Scientist: The residue that catches my eye is a tyrosine on a helix of the target, a DUF433 domain-containing protein from Chloroflexota. Its partner is a 94-residue minibinder.

The target sequence is MGASTMLGMPAAVDVPLRTEDGVIRVGRSRVTLDAVIADFHGGASPEEIARHYSALHVSDVYLVIGYYLRNQADIDAYIDAQERLAADARRRYEADHPNDPLRERLIAALAEKRNPGG

The starting binder is MTLEKVKELIKELLEVAAQYPPGPQNFLVDKFKDVMGLLLEVLQAGFSEETVREILQMAKEWLEKTIPYFGKPHADVKEKAENVLKGIEEYLAS

The two are predicted to dock like this:
Amino acid sequence: MGASTMLGMPAAVDVPLRTEDGVIRVGRSRVTLDAVIADFHGGASPEEIARHYSALHVSDVYLVIGYYLRNQADIDAYIDAQERLAADARRRYEADHPNDPLRERLIAALAEKRNPGG
Amino acid sequence: MTLEKVKELIKELLEVAAQYPPGPQNFLVDKFKDVMGLLLEVLQAGFSEETVREILQMAKEWLEKTIPYFGKPHADVKEKAENVLKGIEEYLAS
């Protein structure tokens, strides 16, 4: 067989991560690096992660996890920083919204439909 | 504005919000999924017009207080939430 049957594979591929407004996301989706790594730590396979997030290609999940395993310290620091920013924003929101009467009303209404006698 | 159109706007919001995974970075999106999901269920449950209007008045107030807390990373969700608020306002005014 001549050279026409030979296939070459690239030595490297791009990691499907992008940063928008300080947040790292996977592929062209809104799924964050944090979410994929959280599922991975919870024991999910890349196939399970791709089923959980239908916007993800399983090949991208494999690449992201491989990249994470080679860069754990830096990515863990990024995730920790993102968690701190989110916790601070949440604390400010909750300080301004100490209760949720709409949510309570909605739950009560749905409970009434499930048990109308009582 | 009709109740069916209000439900449609809530579904559009929930569809966009669903593209964001749960997690601390998305806490307000998570809050919207929870509360707007419950609202949609209530609106589909067949309560009286009086009850629906009571609940939508509360939802209007809730949206007015929560929408301003969205930042740039969630601008798409914010836009859909603003559409819901406007739809509710128009429904209540009719």

Colleague: That is the target's Y93, surrounded by binder F27, L28, T66 and Y69. Binder helices 2 and 3 also cover the target's L102, L106 and L110, while the loop after helix 1 meets target V31, A35 and Y53. All the structures and binding outcomes here are computed, not measured.

Scientist: Does T66→N weaken binding?

Colleague: No, it is predicted to strengthen it, so this variant becomes the current lead. Threonine in helix 3 only rests against target Y93. Asparagine keeps that contact and adds a hydrogen bond to it, which plausibly explains the gain.

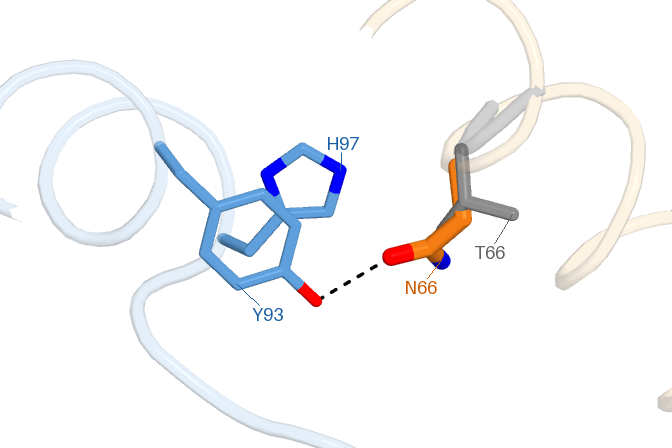
T66→N beside target Y93 and H97, with the old side chain gray, the new one orange and target residues blue. The close-ups each come from a single predicted structure, whose polar contacts are dashed; the text counts only contacts that most of the models share.

Scientist: If P21→R + Y69→K were built, would it beat the current lead?

Colleague: Probably not; it is predicted to fall short. Arginine trades the loop proline's contacts with target V31 and Y53 for a salt bridge to D39. Lysine pairs with target D96 but loses the tyrosine's contact with H97. The new charge pairs apparently don't repay the lost packing, though either change could be responsible.

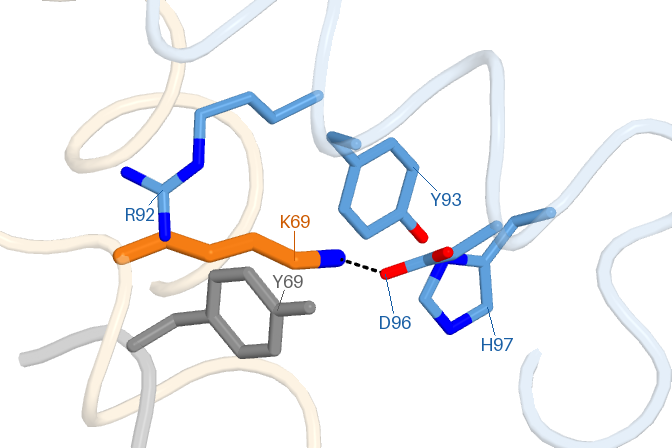
Y69→K near target R92, Y93, D96 and H97.

Scientist: What would you expect from Q25→L?

Colleague: Roughly unchanged binding, so it isn't kept. The loop glutamine only grazes target T32, D34 and A86, whereas leucine settles against T32, D34 and Q82. The closer fit brings no predicted gain.

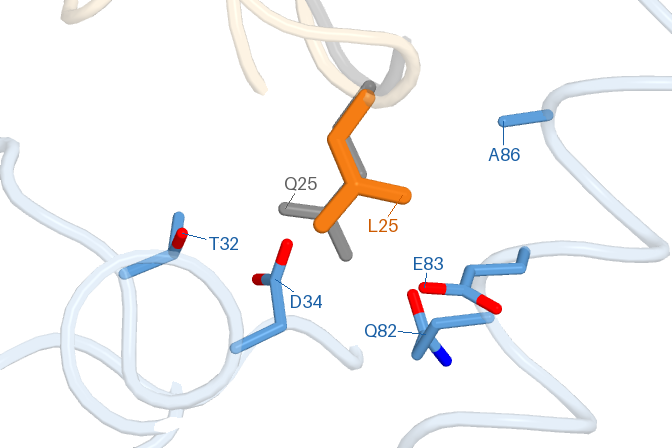
Q25→L among target T32, D34, Q82, E83 and A86.

Scientist: Would D34→N + L38→F be preferred over the current lead?

Colleague: No; neither is predicted to bind better. In binder helix 2, the salt bridge to target R103 becomes a hydrogen bond, while phenylalanine extends beyond target L106 to R103, I107 and L110. A loss and a gain may cancel, or both may matter little.

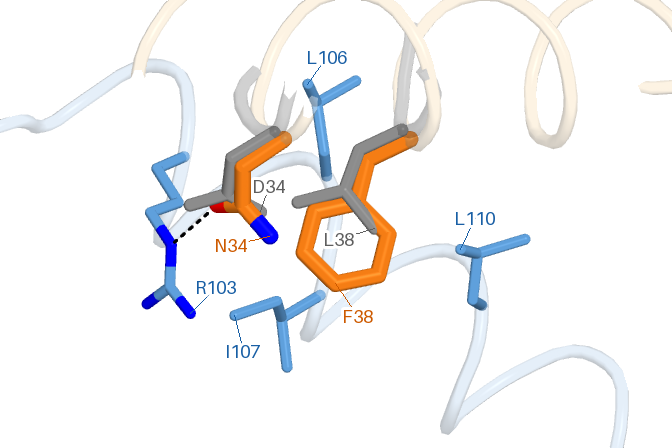
D34→N + L38→F facing target R103, L106, I107 and L110.

Scientist: Does N66→Y weaken binding?

Colleague: Yes, in the prediction it does. Tyrosine touches target Y93 and H97 but gives up the hydrogen bond to Y93. Binder K65 and Y69 also lose their hydrogen bonds to target H97 and D96, suggesting that the large ring unsettles its neighbours.

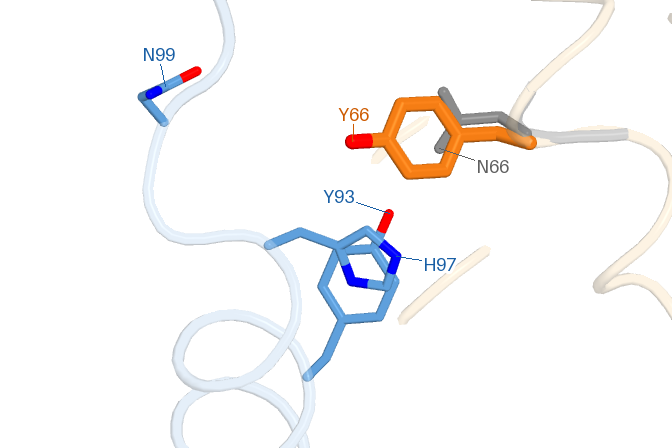
N66→Y near target Y93, H97 and N99, with the old binder overlaid on the new pose.

Scientist: Would a V42→F variant outdo the current lead?

Colleague: Probably not; they come out even in the model. Valine in helix 2 touches target L106 and L110, and phenylalanine touches L106 and A109. This seems to exchange one greasy contact for another.

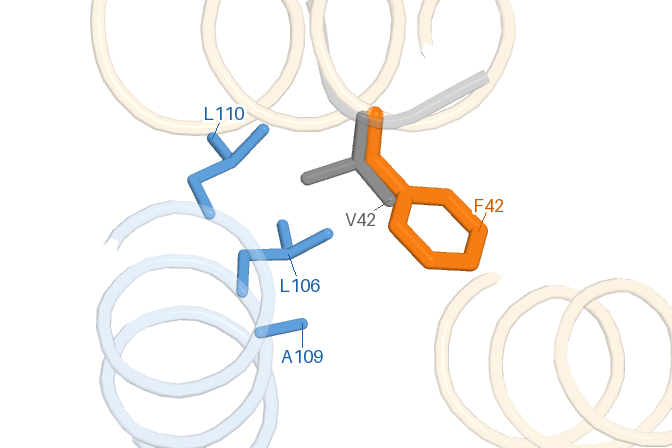
V42→F beside target L106, A109 and L110.

Scientist: What should I expect with Y69→L?

Colleague: Expect much weaker binding. The helix 3 tyrosine spans target Y93, D96 and H97 and hydrogen-bonds to D96. Leucine reaches only R92 and Y93, and binder K31 loses its salt bridge to target D100. Hydrophobicity alone seems a poor substitute for a ring with a polar tip.

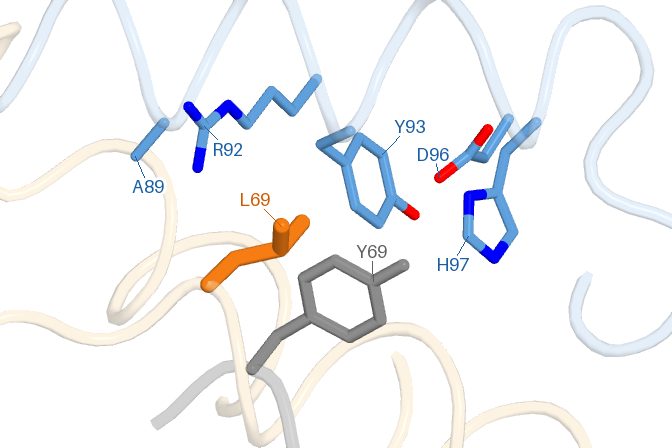
Y69→L near target A89, R92, Y93, D96 and H97.

Scientist: Is L28→R + T51→V preferable to the current lead?

Colleague: No, the current lead is predicted to bind better. Leucine in helix 2 lies against target Y93, which arginine merely brushes. Position 51 in helix 3 hardly reaches target R105 either way. I suspect the lost leucine contact, but the changes aren't separated.

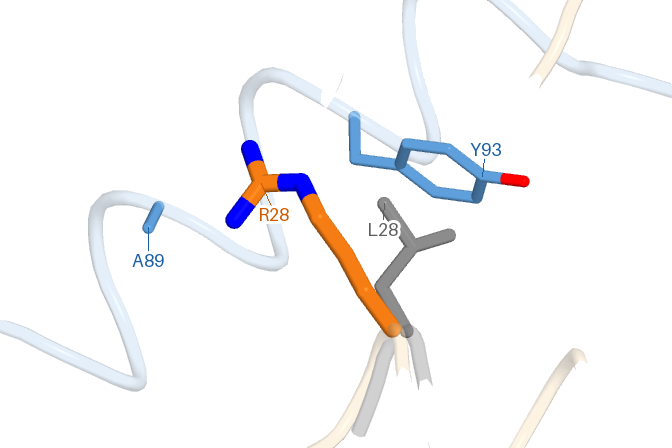
L28→R near target A89 and Y93.

Scientist: Does L38→I + F47→V cost any affinity?

Colleague: No, predicted binding looks unaffected. Isoleucine keeps target L106 and adds R103 and I107. In the loop after helix 2, valine loses the phenylalanine's hold on target A109 and K113. Either that edge contributes little or isoleucine compensates.

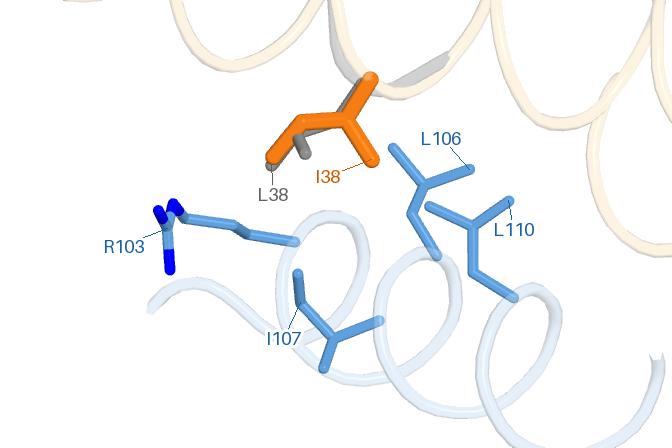
L38→I facing target R103, L106, I107 and L110.

Scientist: Suppose K65→T + N66→D were made. Would it beat the current lead?

Colleague: Probably not; the model puts it behind. Aspartate hydrogen-bonds to both target Y93 and H97, but position 65 loses its backbone hydrogen bond to H97. The pair also makes the binder more negative near target D96 and D100, which may be unfavourable.

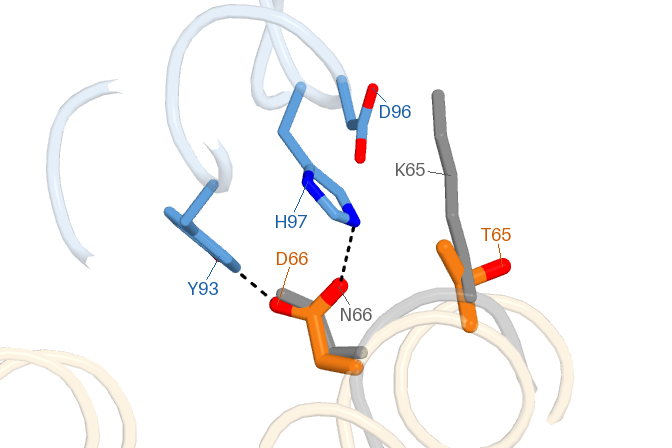
K65→T + N66→D near target Y93, D96 and H97.

Scientist: What would P21→E + A59→V do?

Colleague: Expect stronger binding, probably, and this becomes the current lead. Glutamate keeps the proline's contact with target Y53, exchanges V31 for A35 and adds a hydrogen bond to T32. Valine in helix 3 touches target L102, as alanine does. The hydrogen bond is an appealing explanation, but a fuller fit against L102 could also contribute.

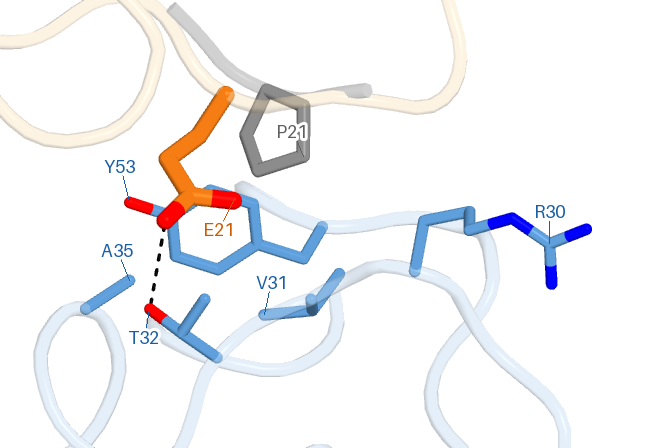
P21→E among target R30, V31, T32, A35 and Y53.

Scientist: Would you choose N66→M over the current lead?

Colleague: No, the current lead has far stronger predicted binding. Methionine touches target Y93 and H97 without asparagine's hydrogen bond to Y93, and binder L28 also slips off Y93. As with tyrosine, extra bulk seems not to replace a compact polar contact.

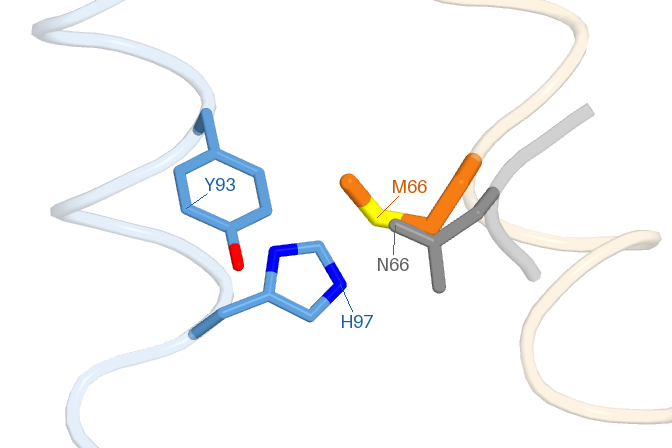
N66→M beside target Y93 and H97.

Scientist: Does L38→F + V42→K weaken binding?

Colleague: Yes, the predicted drop is large. Phenylalanine again spreads to target R103 and I107, but lysine keeps only L110 of the valine's contacts with L106, A109 and L110. Since F38 appears in an earlier neutral pair, I suspect the charge on this hydrophobic patch, though lysine isn't tried alone.

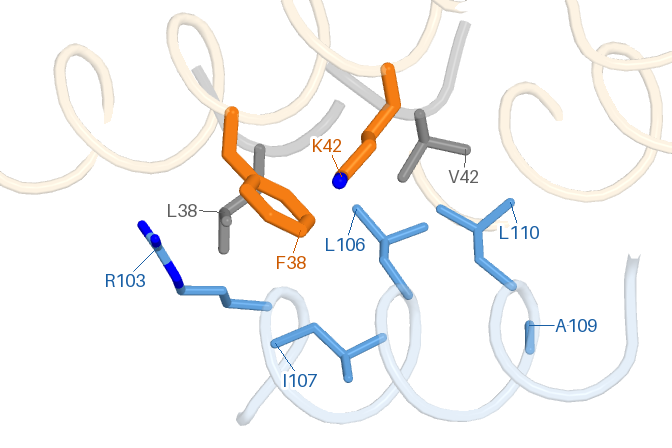
L38→F + V42→K facing target R103, L106, I107, A109 and L110.

Scientist: If Q25→L + V35→T were built, would it beat the current lead?

Colleague: Most likely, yes, and it takes over as the current lead. Leucine trades the hydrogen bond that glutamine now makes to target D34 for packing against T32, D34 and Q82. Binder E21 gains a hydrogen bond to the target's T32 backbone. Threonine in helix 2 touches target L102, just as valine does. Q25→L alone is neutral in the earlier design, so the gain may depend on E21, on T35 or on the combination.

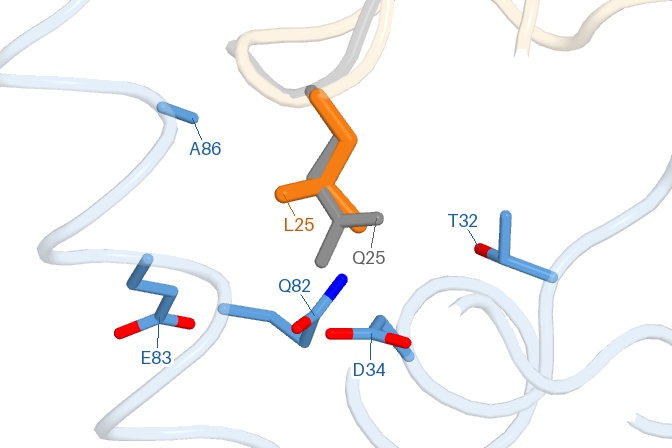
Q25→L among target T32, D34, Q82, E83 and A86.

Scientist: What do you expect from F27→W + A45→M?

Colleague: Much weaker binding, likely. In helix 2, tryptophan meets the same target residues as phenylalanine, A89, R90 and Y93, and methionine adds L110 to alanine's K113 contact. However, binder L28 leaves target Y93, and K65 loses its backbone hydrogen bond to H97. The added bulk may shift the fit, but neither change can be singled out.

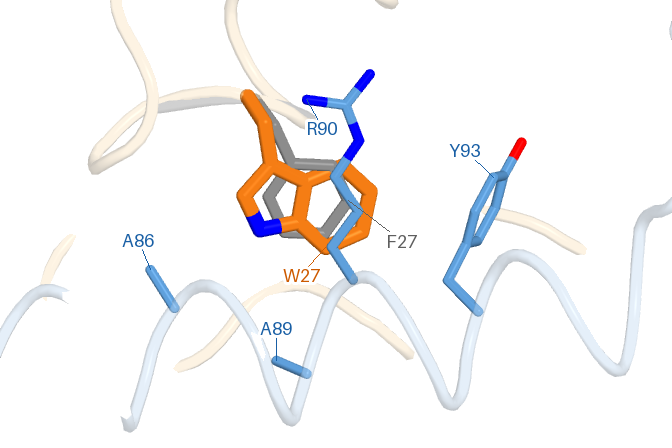
F27→W near target A86, A89, R90 and Y93.

Scientist: Would E21→F + P24→Y be preferred for engaging the target?

Colleague: No, the current lead is predicted to bind far better. Phenylalanine touches target V31 and Y53 but cannot make glutamate's hydrogen bonds to T32. Tyrosine leans on target E83 and A86, where proline only skims A86. The added aromatic surface in this loop apparently doesn't offset the lost polar anchor.

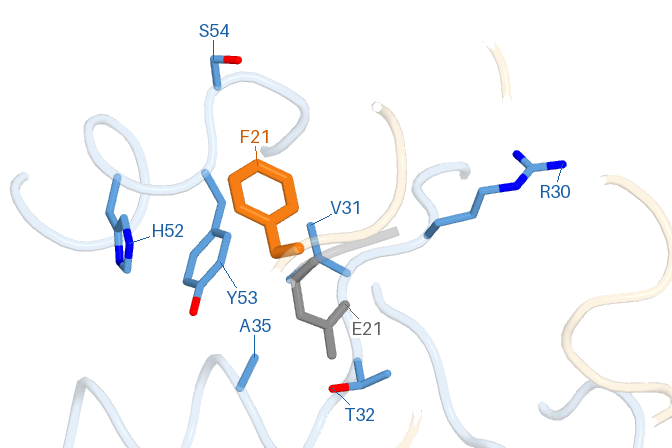
E21→F near target R30, V31, T32, A35, H52, Y53 and S54.

Scientist: Does V42→A + V59→M weaken binding?

Colleague: No, computed binding stays about level. Alanine largely withdraws from target L106, A109 and L110, while methionine keeps the contact with L102. Binder T35 and L39 also lose contact with target L102 and L106, so the contacts don't explain the even result.

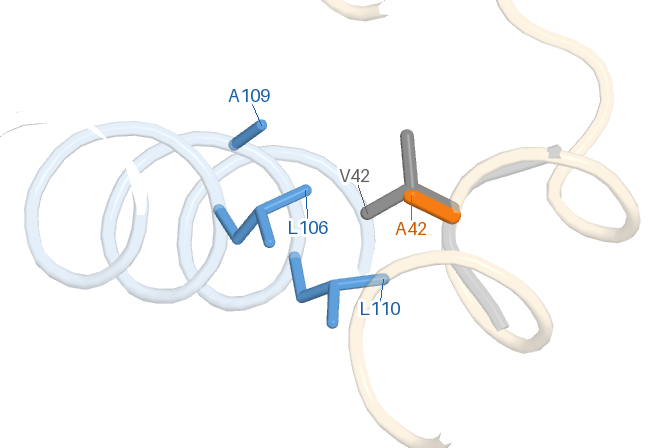
V42→A facing target L106, A109 and L110.

Scientist: Would an L38→V + Y69→N variant surpass the current lead?

Colleague: Probably not; it is predicted to fall far short. Valine still touches target L106, but asparagine reaches only R92, abandoning Y93, H97 and the hydrogen bond to D96. This echoes Y69→L and points toward the missing tyrosine, although valine may contribute.

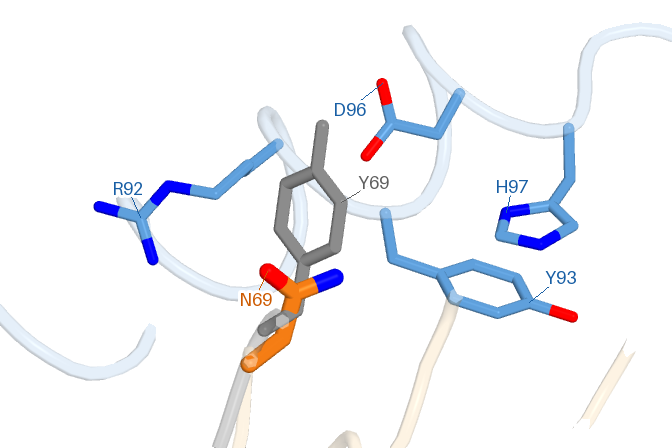
Y69→N near target R92, Y93, D96 and H97.

Scientist: And what would you expect from E21→P + L25→M?

Colleague: Expect much weaker binding. Proline keeps target A35 and Y53 but cannot hydrogen-bond to T32. Methionine keeps target D34 and Q82 and moves from T32 to E83. Both loop positions thus let go of T32, a plausible reason for the drop.

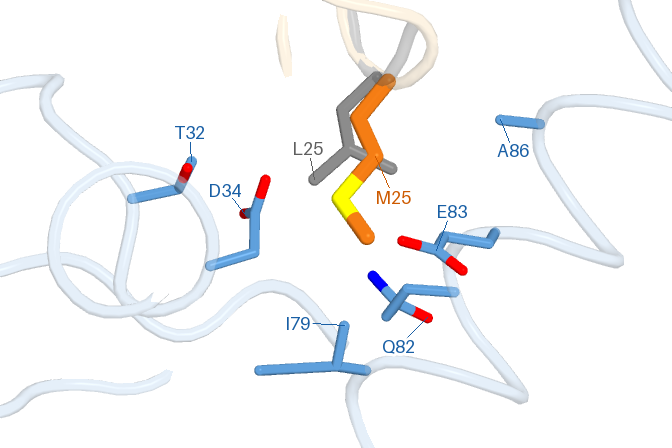
L25→M among target T32, D34, I79, Q82, E83 and A86.

Scientist: Which design is best overall?

Colleague: The one carrying P21→E + Q25→L + V35→T + A59→V + T66→N. It is predicted to bind far better than the start, with a confidently modelled interface.

Its sequence is MTLEKVKELIKELLEVAAQYEPGPLNFLVDKFKDTMGLLLEVLQAGFSEETVREILQMVKEWLEKNIPYFGKPHADVKEKAENVLKGIEEYLAS

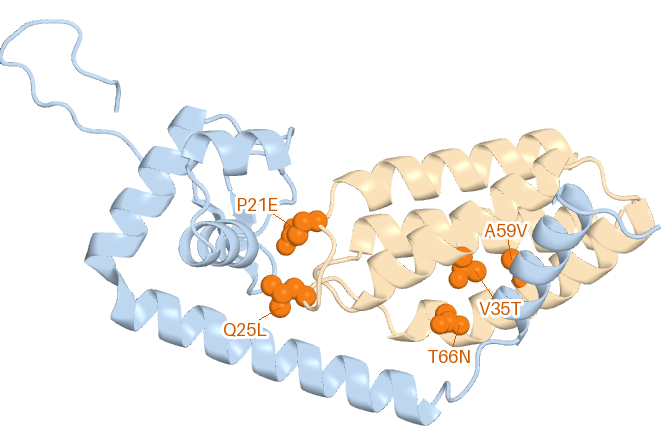
The final complex, with the target pale blue, the binder pale orange and side chains that differ from the start as orange spheres.

Scientist: So what does this target want from a binder?

Colleague: The predictions favor a close fit around target Y93. That means tyrosine at binder 69, reaching D96 and H97, and a compact, neutral hydrogen-bonding asparagine at 66. These two have the clearest support, and F27 and L28 complete the packing. Around target T32, the predictions favor glutamate at 21 and leucine at 25, though their benefit appears only in combinations.

Along target L102, L106 and L110, the modelled interface uses mostly nonpolar side chains, with T35 and V59 against L102 and some freedom of size at 38 and 42. Salt bridges from binder K31, D34, E54 and D76 flank these patches. The predictions argue against bulky residues at 66 and against replacing Y69. More tentatively, they argue against charge at 28 or 42, enlarging 27 and 45 together, and loop changes that give up the hydrogen bonds to target T32.